# Changes to a nanobody against an HxlR-type helix-turn-helix protein

The starting design was a 118-residue nanobody set against a mostly helical surface of an HTH hxlR-type domain-containing protein from Actinomycetes. All structures and binding outcomes described here were computed, and none was measured in an assay.

Target, possibly one domain of the full protein: MAESAEIVESEESCAALRSILSRVGEKWAPVVMTELVTEPRRFNELRRRLAPITQRMLTATLRGLESDGLITRTVHPTVPPQVEYGLTDAGRELLAILSGVARWTDRHLDAIHTARQASRGR

Starting binder: EVKLVESGGGLVQPGGSLRLSCAASGFTSFIRAMGWYRQTPGKQRDLVADITNGGVTKYGDSVKGRFTISRDNTKNTVYLQMNSLKPEDTAVYYCAALPLYLSGELYWGQGTQVTVSS

Backbone model:
Amino acid sequence: MAESAEIVESEESCAALRSILSRVGEKWAPVVMTELVTEPRRFNELRRRLAPITQRMLTATLRGLESDGLITRTVHPTVPPQVEYGLTDAGRELLAILSGVARWTDRHLDAIHTARQASRGR
Amino acid sequence: EVKLVESGGGLVQPGGSLRLSCAASGFTSFIRAMGWYRQTPGKQRDLVADITNGGVTKYGDSVKGRFTISRDNTKNTVYLQMNSLKPEDTAVYYCAALPLYLSGELYWGQGTQVTVSS
Repeated sequence: MAESAEIVESEESCAALRSILSRVGEKWAPVVMTELVTEPRRFNELRRRLAPITQRMLTATLRGLESDGLITRTVHPTVPPQVEYGLTDAGRELLAILSGVARWTDRHLDAIHTARQASRGR
Repeated sequence: EVKLVESGGGLVQPGGSLRLSCAASGFTSFIRAMGWYRQTPGKQRDLVADITNGGVTKYGDSVKGRFTISRDNTKNTVYLQMNSLKPEDTAVYYCAALPLYLSGELYWGQGTQVTVSS
């Protein structure tokens, strides 16, 4: 029982990690999160700033980020109702980790490019 | 590391103009947006204007129509043309850069003082 619970817990942790890594590897997810660093934003502002993102792609990206607890969705009781998206503390922490990955990538860009060309036979 | 260097501040008469510049160096391949914030003593920094690498701008309500932000992506430099300056525009102006992946904070310059008729 205890060994089975530990195995299931470990598998759940690995699945959660893979899910989060998959999320932040999507083209638009980290870009949307970055746009929310300074202030909450409405859907149409995000779409305009992130052109050429489509409405469908932005909607899907926002839903995924909200479902992972990386952003909030707040409905203001106006006429018509106004929706704002904001970054959670968890989302901010994850962006900090991604910043480290981005710096690593930048430092190694020439080597990555060279390795990729050798692999493709260019 | 990202380094932001502002220039162009100073003293100007009401109704006058100034042009601020900010050059970014270092970790520049992932800068998504650059902009200007301003701060008076005892208050938080307020957005003056920002611009994405695609040219999409946003302005604070008090500066719309008077200030224009522009960006030279080849130099990672942002400019703020400030026209029709008012005493209310007196503040320290900070250049800010938003890389793609942040720890939840902007990168900031050291600030440049703009004073409109004391």

Residues are numbered sequentially along each chain, not by an antibody scheme. In the binder's CDR1, Phe27 lay against target Asp106, while Arg32 touched target Val31 and formed a salt bridge with Glu35. CDR2 faced a charged patch, pairing Asp50 with target Arg49 and Lys58 with target Glu39 and Glu45. Binder Thr52 and Val56 also rested on that arginine. CDR3 spread its largely hydrophobic side chains over target Pro30, Val31, Thr34, Val37 and Thr38, and reached the helix carrying target Arg92, Ala96 and Leu98.

## Trial 1: Tyrosine in place of Leu98

Tyrosine replaced the binder's Leu98, a CDR3 residue that rested on target Thr34. After this change, the predicted affinity for the target was lower, and the starting design remained the parent, the best design so far. The variant could not be placed reliably, so crowding by the larger ring was only a possible explanation.

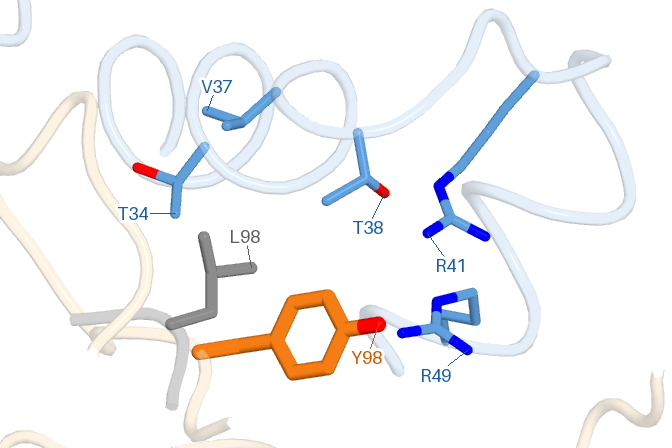
Tyrosine (orange) in place of binder Leu98 (gray), with target Thr34, Val37, Thr38, Arg41 and Arg49 in blue. Throughout, dashed lines are the polar contacts of just the one model drawn; the discussion ignores those that don't recur across predictions.

## Trial 2: Asparagine in place of Gly54

Gly54, in CDR2, had no consistent contact with the target. Asparagine in its place probably improved binding, according to the prediction, and the variant became the parent. The new residue hydrogen-bonded to the backbone of target Arg48, suggesting that its short amide had reached a polar partner that glycine left unused.

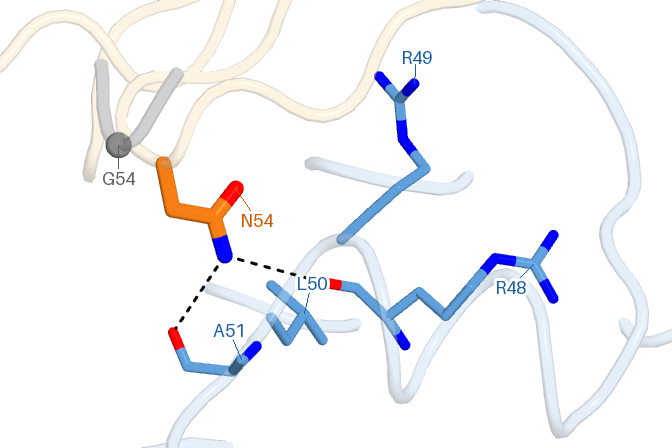
Asparagine in place of binder Gly54, with target Arg48, Arg49, Leu50 and Ala51.

## Trial 3: Tyrosine in place of Leu102

Leu102, in CDR3, lay against target Pro30, Leu98 and Ala102. On this prediction, tyrosine in its place would make binding little different, so the parent was kept. The ring covered the same hydrophobic patch, and a backbone hydrogen bond to target Thr34 appeared. The patch seemed to accept either side chain.

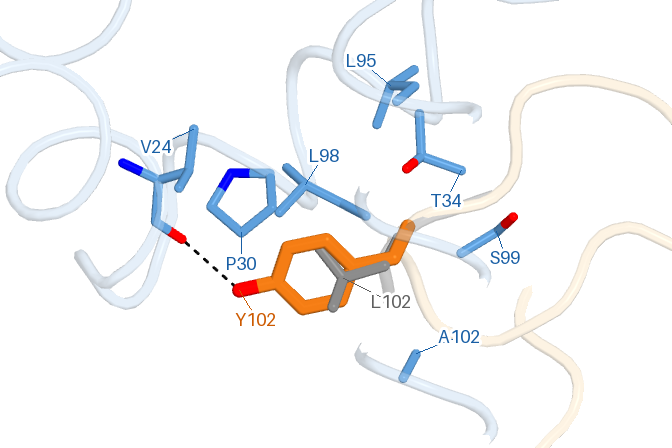
Tyrosine in place of binder Leu102, with target residues including Pro30, Thr34, Leu98 and Ala102.

## Trial 4: Histidine, glycine and isoleucine in place of Thr28, Asp50 and Gly104

Histidine replaced CDR1 Thr28, which hydrogen-bonded to target Asp106. Glycine replaced CDR2 Asp50, the salt-bridge partner of target Arg49, and isoleucine replaced CDR3 Gly104, which grazed target Val37, Arg92, Leu95 and Ala96. With these changes, predicted binding weakened sharply, and none was kept. No dependable model of the complex emerged. Removing the acid or adding bulk at position 104 could have been costly, but the trial did not separate the changes.

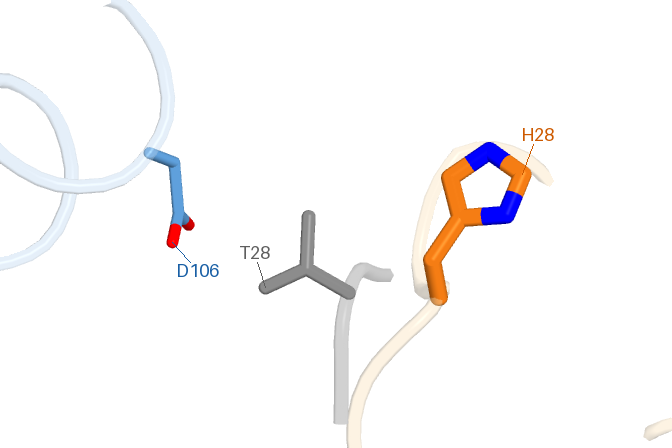
Histidine in place of binder Thr28 near target Asp106, with the variant overlaid on the parent's pose.

## Trial 5: Tyrosine, arginine and glycine in place of Arg32, Lys58 and Ser103

Tyrosine replaced CDR1 Arg32, which paired with target Glu35, and arginine replaced CDR2 Lys58, which paired with target Glu39 and Glu45. Glycine replaced CDR3 Ser103, which brushed target Thr34, Val37, Leu95 and Ser99. As for this combination, the binder ended up with predicted binding about as good as before, and the parent stayed.

Binder Tyr32 lay across target Val31, Thr34, Glu35 and Leu50 and hydrogen-bonded to the glutamate. Binder Arg58 bridged only to target Glu39 and sat near the like charges of Arg41 and Arg49, while the glycine made only glancing contact. Backbone hydrogen bonds from CDR2 to target Arg48 and Arg49 also appeared. Gains and losses may have cancelled.

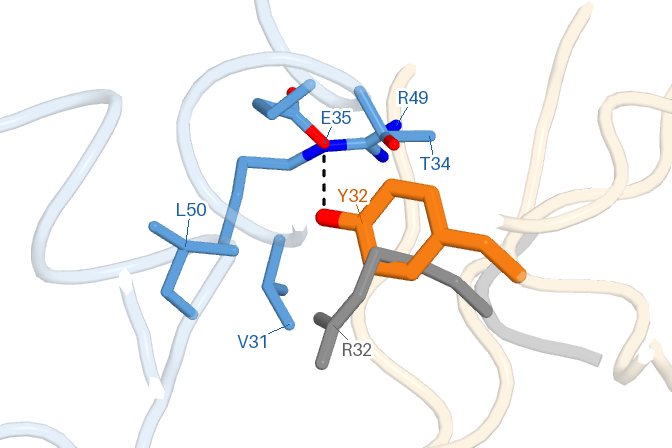
Tyrosine in place of binder Arg32, with target Val31, Thr34, Glu35, Arg49 and Leu50.

## Trial 6: Leucine in place of Asn54

Leucine replaced the CDR2 asparagine that hydrogen-bonded to the backbone of target Arg48. After the change, computed affinity was lower, and asparagine stayed. Leucine leaned on target Ala51, but its side chain could not form a hydrogen bond, and the nonpolar contact apparently did not compensate.

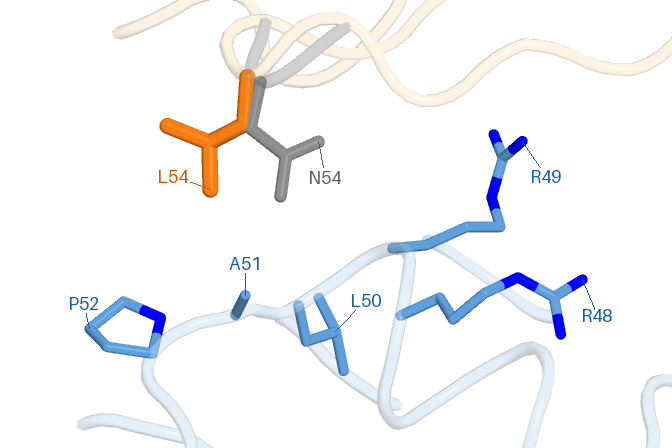
Leucine in place of binder Asn54, with target Arg48 through Pro52.

## Trial 7: Leucine in place of Thr52

Thr52, in CDR2, rested on target Arg49. Leucine in its place probably impaired binding severely, as modelled, and was dropped. The binder's position was too uncertain to read contacts from. A longer side chain may have fitted poorly beside an arginine that also paired with binder Asp50.

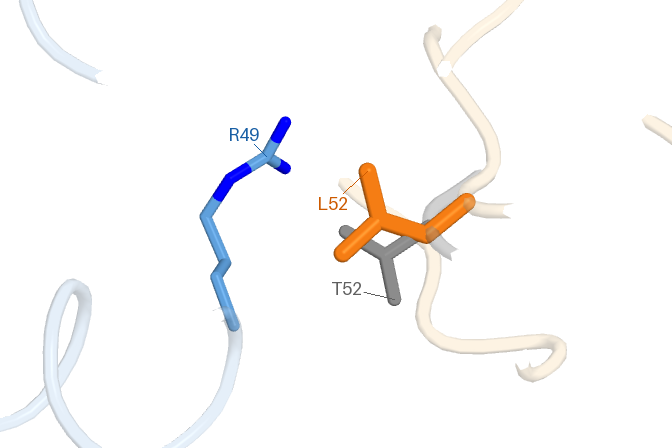
Leucine in place of binder Thr52, with target Arg49.

## Trial 8: Phenylalanine in place of Asn54

The parent's Asn54 linked CDR2 to the backbone of target Arg48. On this prediction, phenylalanine in its place would make binding much weaker, so it was not kept. The ring touched target Ala51 and Pro52, but the hydrogen bond was gone. Together with the leucine result, this suggested that a small polar group suited the site better than hydrophobic bulk.

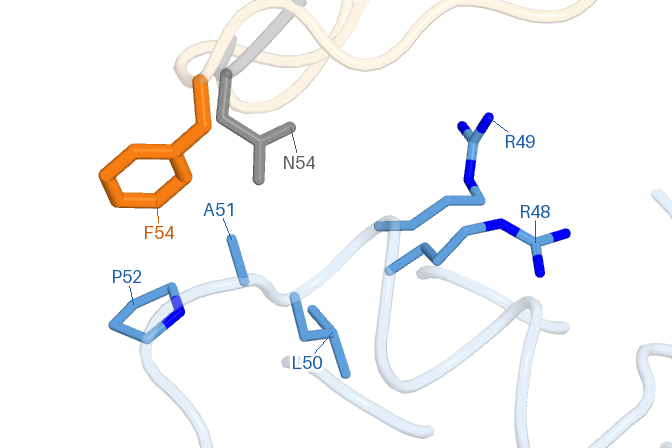
Phenylalanine in place of binder Asn54, with target Arg48 through Pro52.

## Trial 9: Histidine in place of Thr28

Histidine replaced CDR1 Thr28, the hydrogen-bond partner of target Asp106, this time alone. With this change, predicted binding held roughly steady, and the parent stayed. Histidine lay against the aspartate without the hydrogen bond, which therefore seemed dispensable. The loss in trial 4 more likely involved one or both of the other changes.

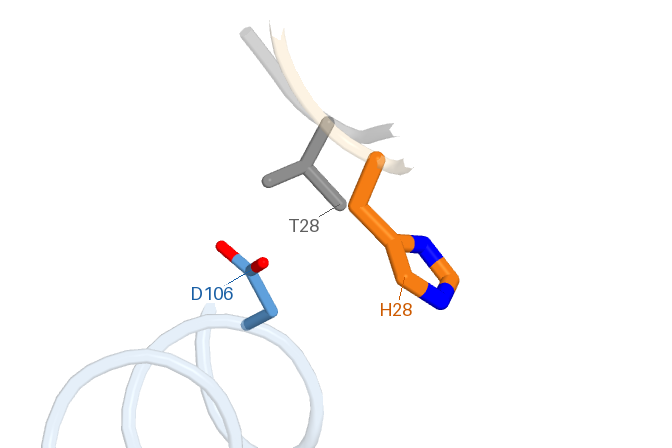
Histidine in place of binder Thr28, with target Asp106.

## Trial 10: Threonine in place of Leu106

Leu106, in CDR3, covered target Thr38. As for threonine in its place, the binder ended up binding worse in the prediction, and leucine was retained. The shorter, more polar side chain scarcely reached the same target residue, so lost nonpolar packing was the likely cost.

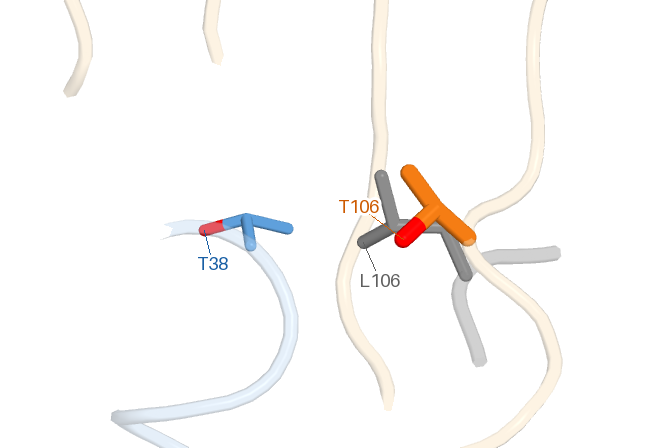
Threonine in place of binder Leu106, with target Thr38.

## Trial 11: Isoleucine in place of Thr52

Isoleucine replaced CDR2 Thr52, which sat against target Arg49. After this change, predicted affinity was lower, and the parent stayed. The arginine contact persisted, so contacts alone did not explain the loss. Isoleucine is larger than threonine but shares its branching at the beta carbon, which may be why it cost less than leucine.

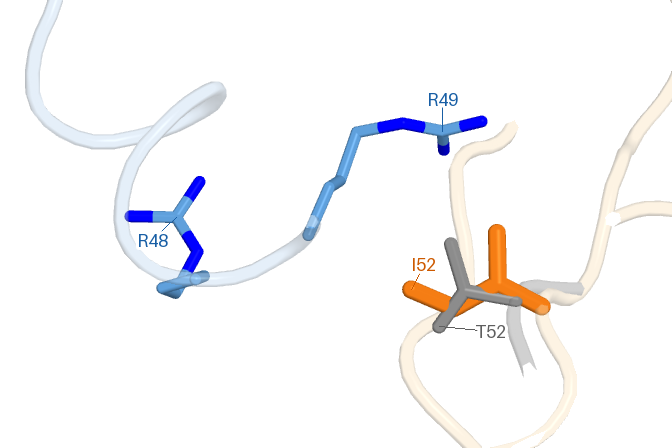
Isoleucine in place of binder Thr52, with target Arg48 and Arg49.

## Trial 12: Tyrosine in place of Ala33

Ala33, in CDR1, only grazed target Arg49. Tyrosine in its place probably improved binding, as computed, and joined Asn54 in a new parent. The ring reached target Thr38, plausibly filling space that alanine had left empty.

Elsewhere, binder Thr28 gained contact with target Arg103, and binder Leu98 with target Val37. Binder Arg32 lost its packing against target Glu35 but kept the salt bridge, and binder Asp50 came near the like charge of target Glu39.

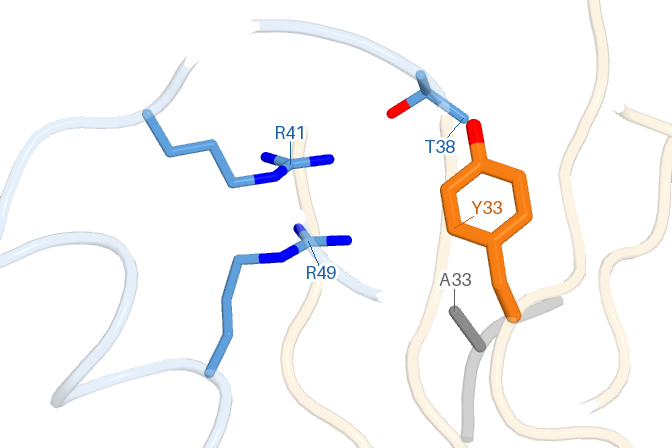
Tyrosine in place of binder Ala33, with target Thr38, Arg41 and Arg49.

## Trial 13: Alanine in place of Gly104

Gly104, in CDR3, made a backbone hydrogen bond to target Arg92. On this prediction, alanine in its place would make binding weaker, so glycine stayed. Alanine touched target Leu95 and Ala96 but lost the hydrogen bond. Its CDR3 neighbours gained some packing, while CDR1 lost contacts with target Val31, Arg103 and Asp106. Even a methyl group may have been enough to shift how the binder sat.

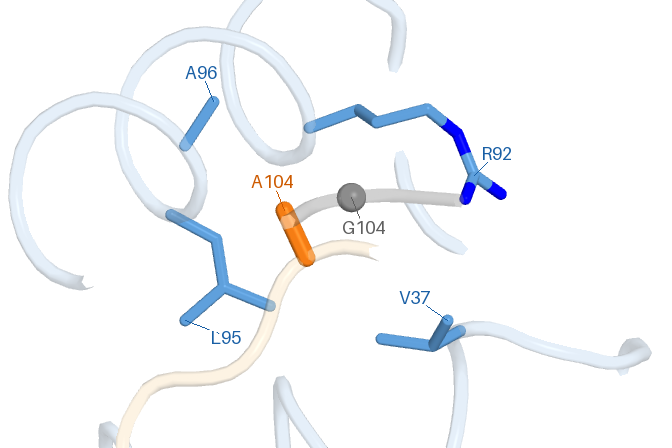
Alanine in place of binder Gly104, with target Val37, Arg92, Leu95 and Ala96.

## Trial 14: Glutamate in place of Arg32

Glutamate replaced CDR1 Arg32, which touched target Val31, paired with Glu35 and hydrogen-bonded to the backbone of Arg49. With this change, predicted binding weakened greatly, and arginine was retained. The variant had no trustworthy placement. Repulsion was a likely cause, since an acid now stood where a positive charge had met target Glu35.

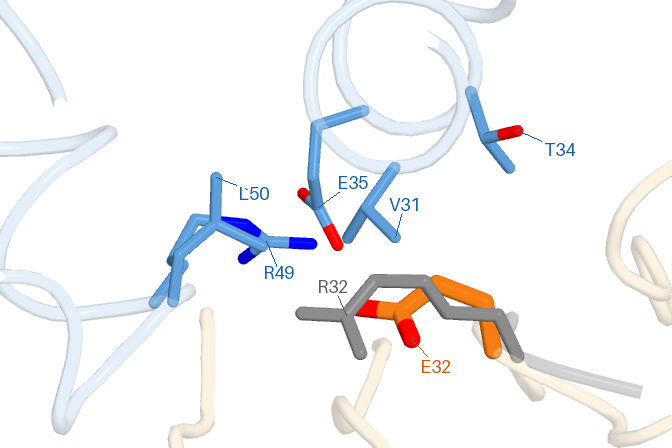
Glutamate in place of binder Arg32, with target Val31, Thr34, Glu35, Arg49 and Leu50.

## Trial 15: Phenylalanine in place of Arg32, leucines in place of Thr52 and Tyr101

Phenylalanine replaced binder Arg32, the partner of target Glu35, and leucine replaced binder Thr52 beside target Arg49. Another leucine replaced CDR3 Tyr101, which touched target Pro30, Leu98 and Ala102 and shared a backbone hydrogen bond with Ser99. As for this set, the binder ended up with far worse predicted binding, and the parent stayed.

Binder Phe32 covered the same target residues as tyrosine had in trial 5, but offered Glu35 no polar partner. Binder Leu52 also pressed against that glutamate, besides target Arg49. Binder Leu101 lost target Ala102, and CDR3 lost backbone hydrogen bonds to target Thr34 and Ser99. Leucine at position 52 had been very costly alone, so the effects of the other changes remained uncertain.

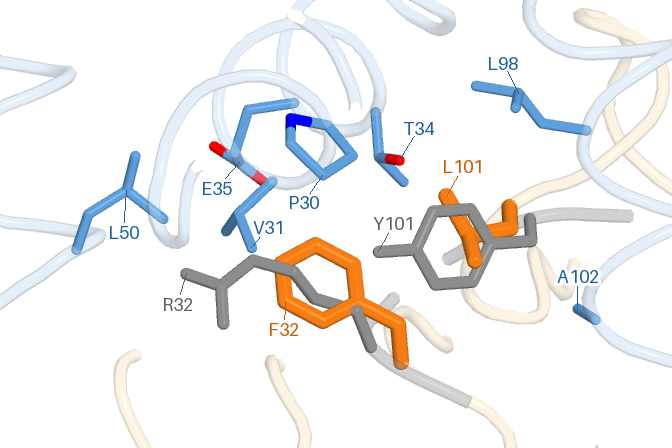
Leucine in place of binder Tyr101 and phenylalanine in place of binder Arg32, with target residues including Pro30, Val31, Glu35 and Leu98.

## Trial 16: Isoleucine, lysine and arginine in place of Thr28, Arg32 and Asp50

Isoleucine replaced binder Thr28, which touched target Arg103 and Asp106. Lysine replaced binder Arg32 opposite target Glu35, and arginine replaced binder Asp50, which paired with target Arg49 near Glu39. After these changes, computed affinity was far lower, and none was carried forward. The complex could not be modelled with confidence. Setting an arginine against target Arg49 was a plausible cause, though that change was never tested alone.

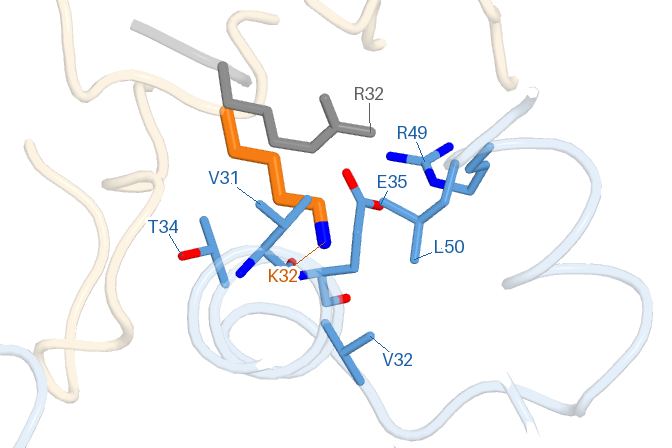
Lysine in place of binder Arg32, with the variant overlaid on the parent's pose and target residues including Val31, Glu35 and Arg49.

## Trial 17: Glycine, valine and tyrosine in place of Phe30, Thr52 and Leu102

Glycine replaced CDR1 Phe30, which had no lasting target contact, and valine replaced CDR2 Thr52 on target Arg49. Tyrosine replaced CDR3 Leu102, which in this parent touched target Ser99 and made a backbone hydrogen bond to it. Together the changes probably improved binding, by the prediction, and all passed into the new parent.

Binder Gly30 remained without steady contact, Val52 kept threonine's contact at nearly the same size, and Tyr102 settled on target Pro30 and Leu98. Hydrogen bonds returned between binder Thr28 and target Asp106 and between binder Asn54 and target Arg48. Binder Thr28 lost target Arg103, and binder Leu100 lost target Val31 and Thr34. No single change could be credited, and Tyr102 alone had been neutral in an earlier parent.

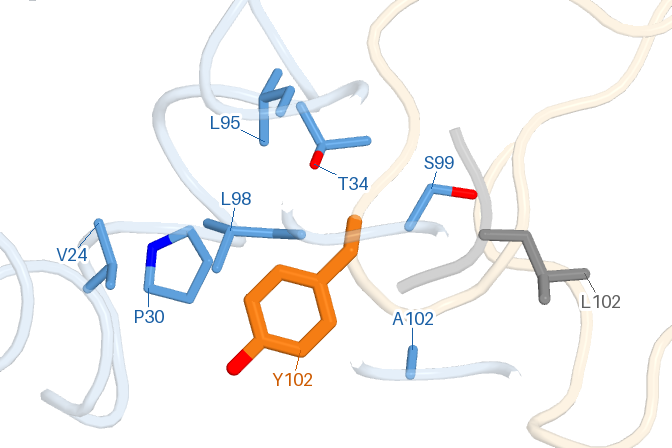
Tyrosine in place of binder Leu102, with the previous binder overlaid on the new pose and target residues including Pro30, Leu98 and Ser99.

## Trial 18: Asparagine, tyrosine and serine in place of Thr28, Lys58 and Leu98

Asparagine replaced binder Thr28, which hydrogen-bonded to target Asp106. Tyrosine replaced binder Lys58, which bridged target Glu39 and Glu45, and serine replaced binder Leu98 on target Thr34 and Val37. With these changes, modelled binding weakened steeply, and the parent stayed.

Asparagine preserved the hydrogen bond, but tyrosine only skimmed the glutamates and serine held no consistent contact. Binder Tyr33 also lost target Thr38. The missing salt bridges and packing probably outweighed new CDR3 backbone hydrogen bonds to target Thr34 and Ser99, though each change's share was unknown.

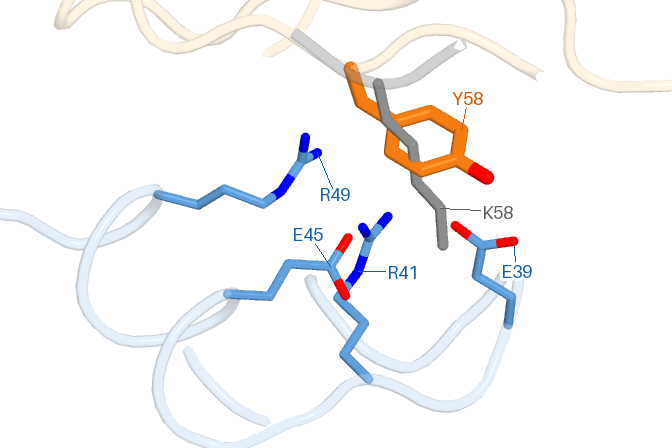
Tyrosine in place of binder Lys58, with target Glu39, Arg41, Glu45 and Arg49.

## The final design

The best design came from trial 17 and differed from the start by Gly30, Tyr33, Val52, Asn54 and Tyr102. It was predicted to bind far better than the starting nanobody, with moderate confidence in the modelled interface.

Final binder: EVKLVESGGGLVQPGGSLRLSCAASGFTSGIRYMGWYRQTPGKQRDLVADIVNNGVTKYGDSVKGRFTISRDNTKNTVYLQMNSLKPEDTAVYYCAALPLYYSGELYWGQGTQVTVSS

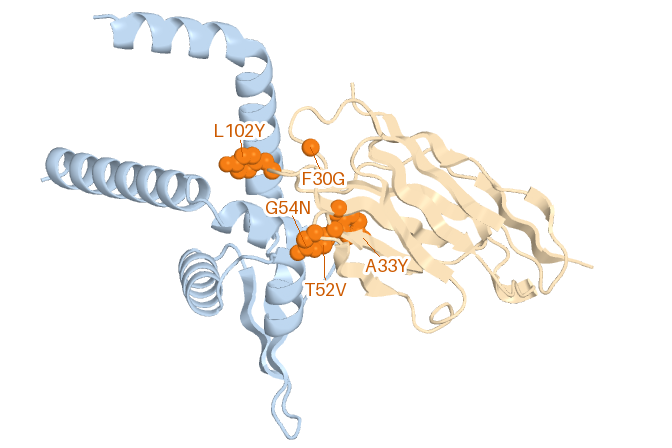
The whole final complex, with the target pale blue, the binder pale orange and the side chains that differ from the start as orange spheres.

## What this target wants from a binder

The predictions favored matched charges: binder Arg32 against target Glu35, binder Asp50 against target Arg49, and binder Lys58 between target Glu39 and Glu45. Only position 32 was tested alone, and a hydrogen-bonding tyrosine was tolerated there in one combination. Nearby, they favored asparagine at binder position 54 to reach the target backbone, and a compact threonine or valine at 52.

For packing, they favored binder Tyr33 and Leu106 on target Thr38, and binder Leu98 on target Thr34 and Val37. Leucine or tyrosine served at binder position 102, while glycine at 104 allowed a backbone hydrogen bond to target Arg92.

On the binder, the predictions argued against an acid at 32, leucine or isoleucine at 52, hydrophobic bulk at 54, tyrosine at 98, even a methyl group at 104, and a short polar residue at 106. Combinations that removed or reversed the charge at 50, or removed it at 58, also fared badly, so the predictions favored keeping both.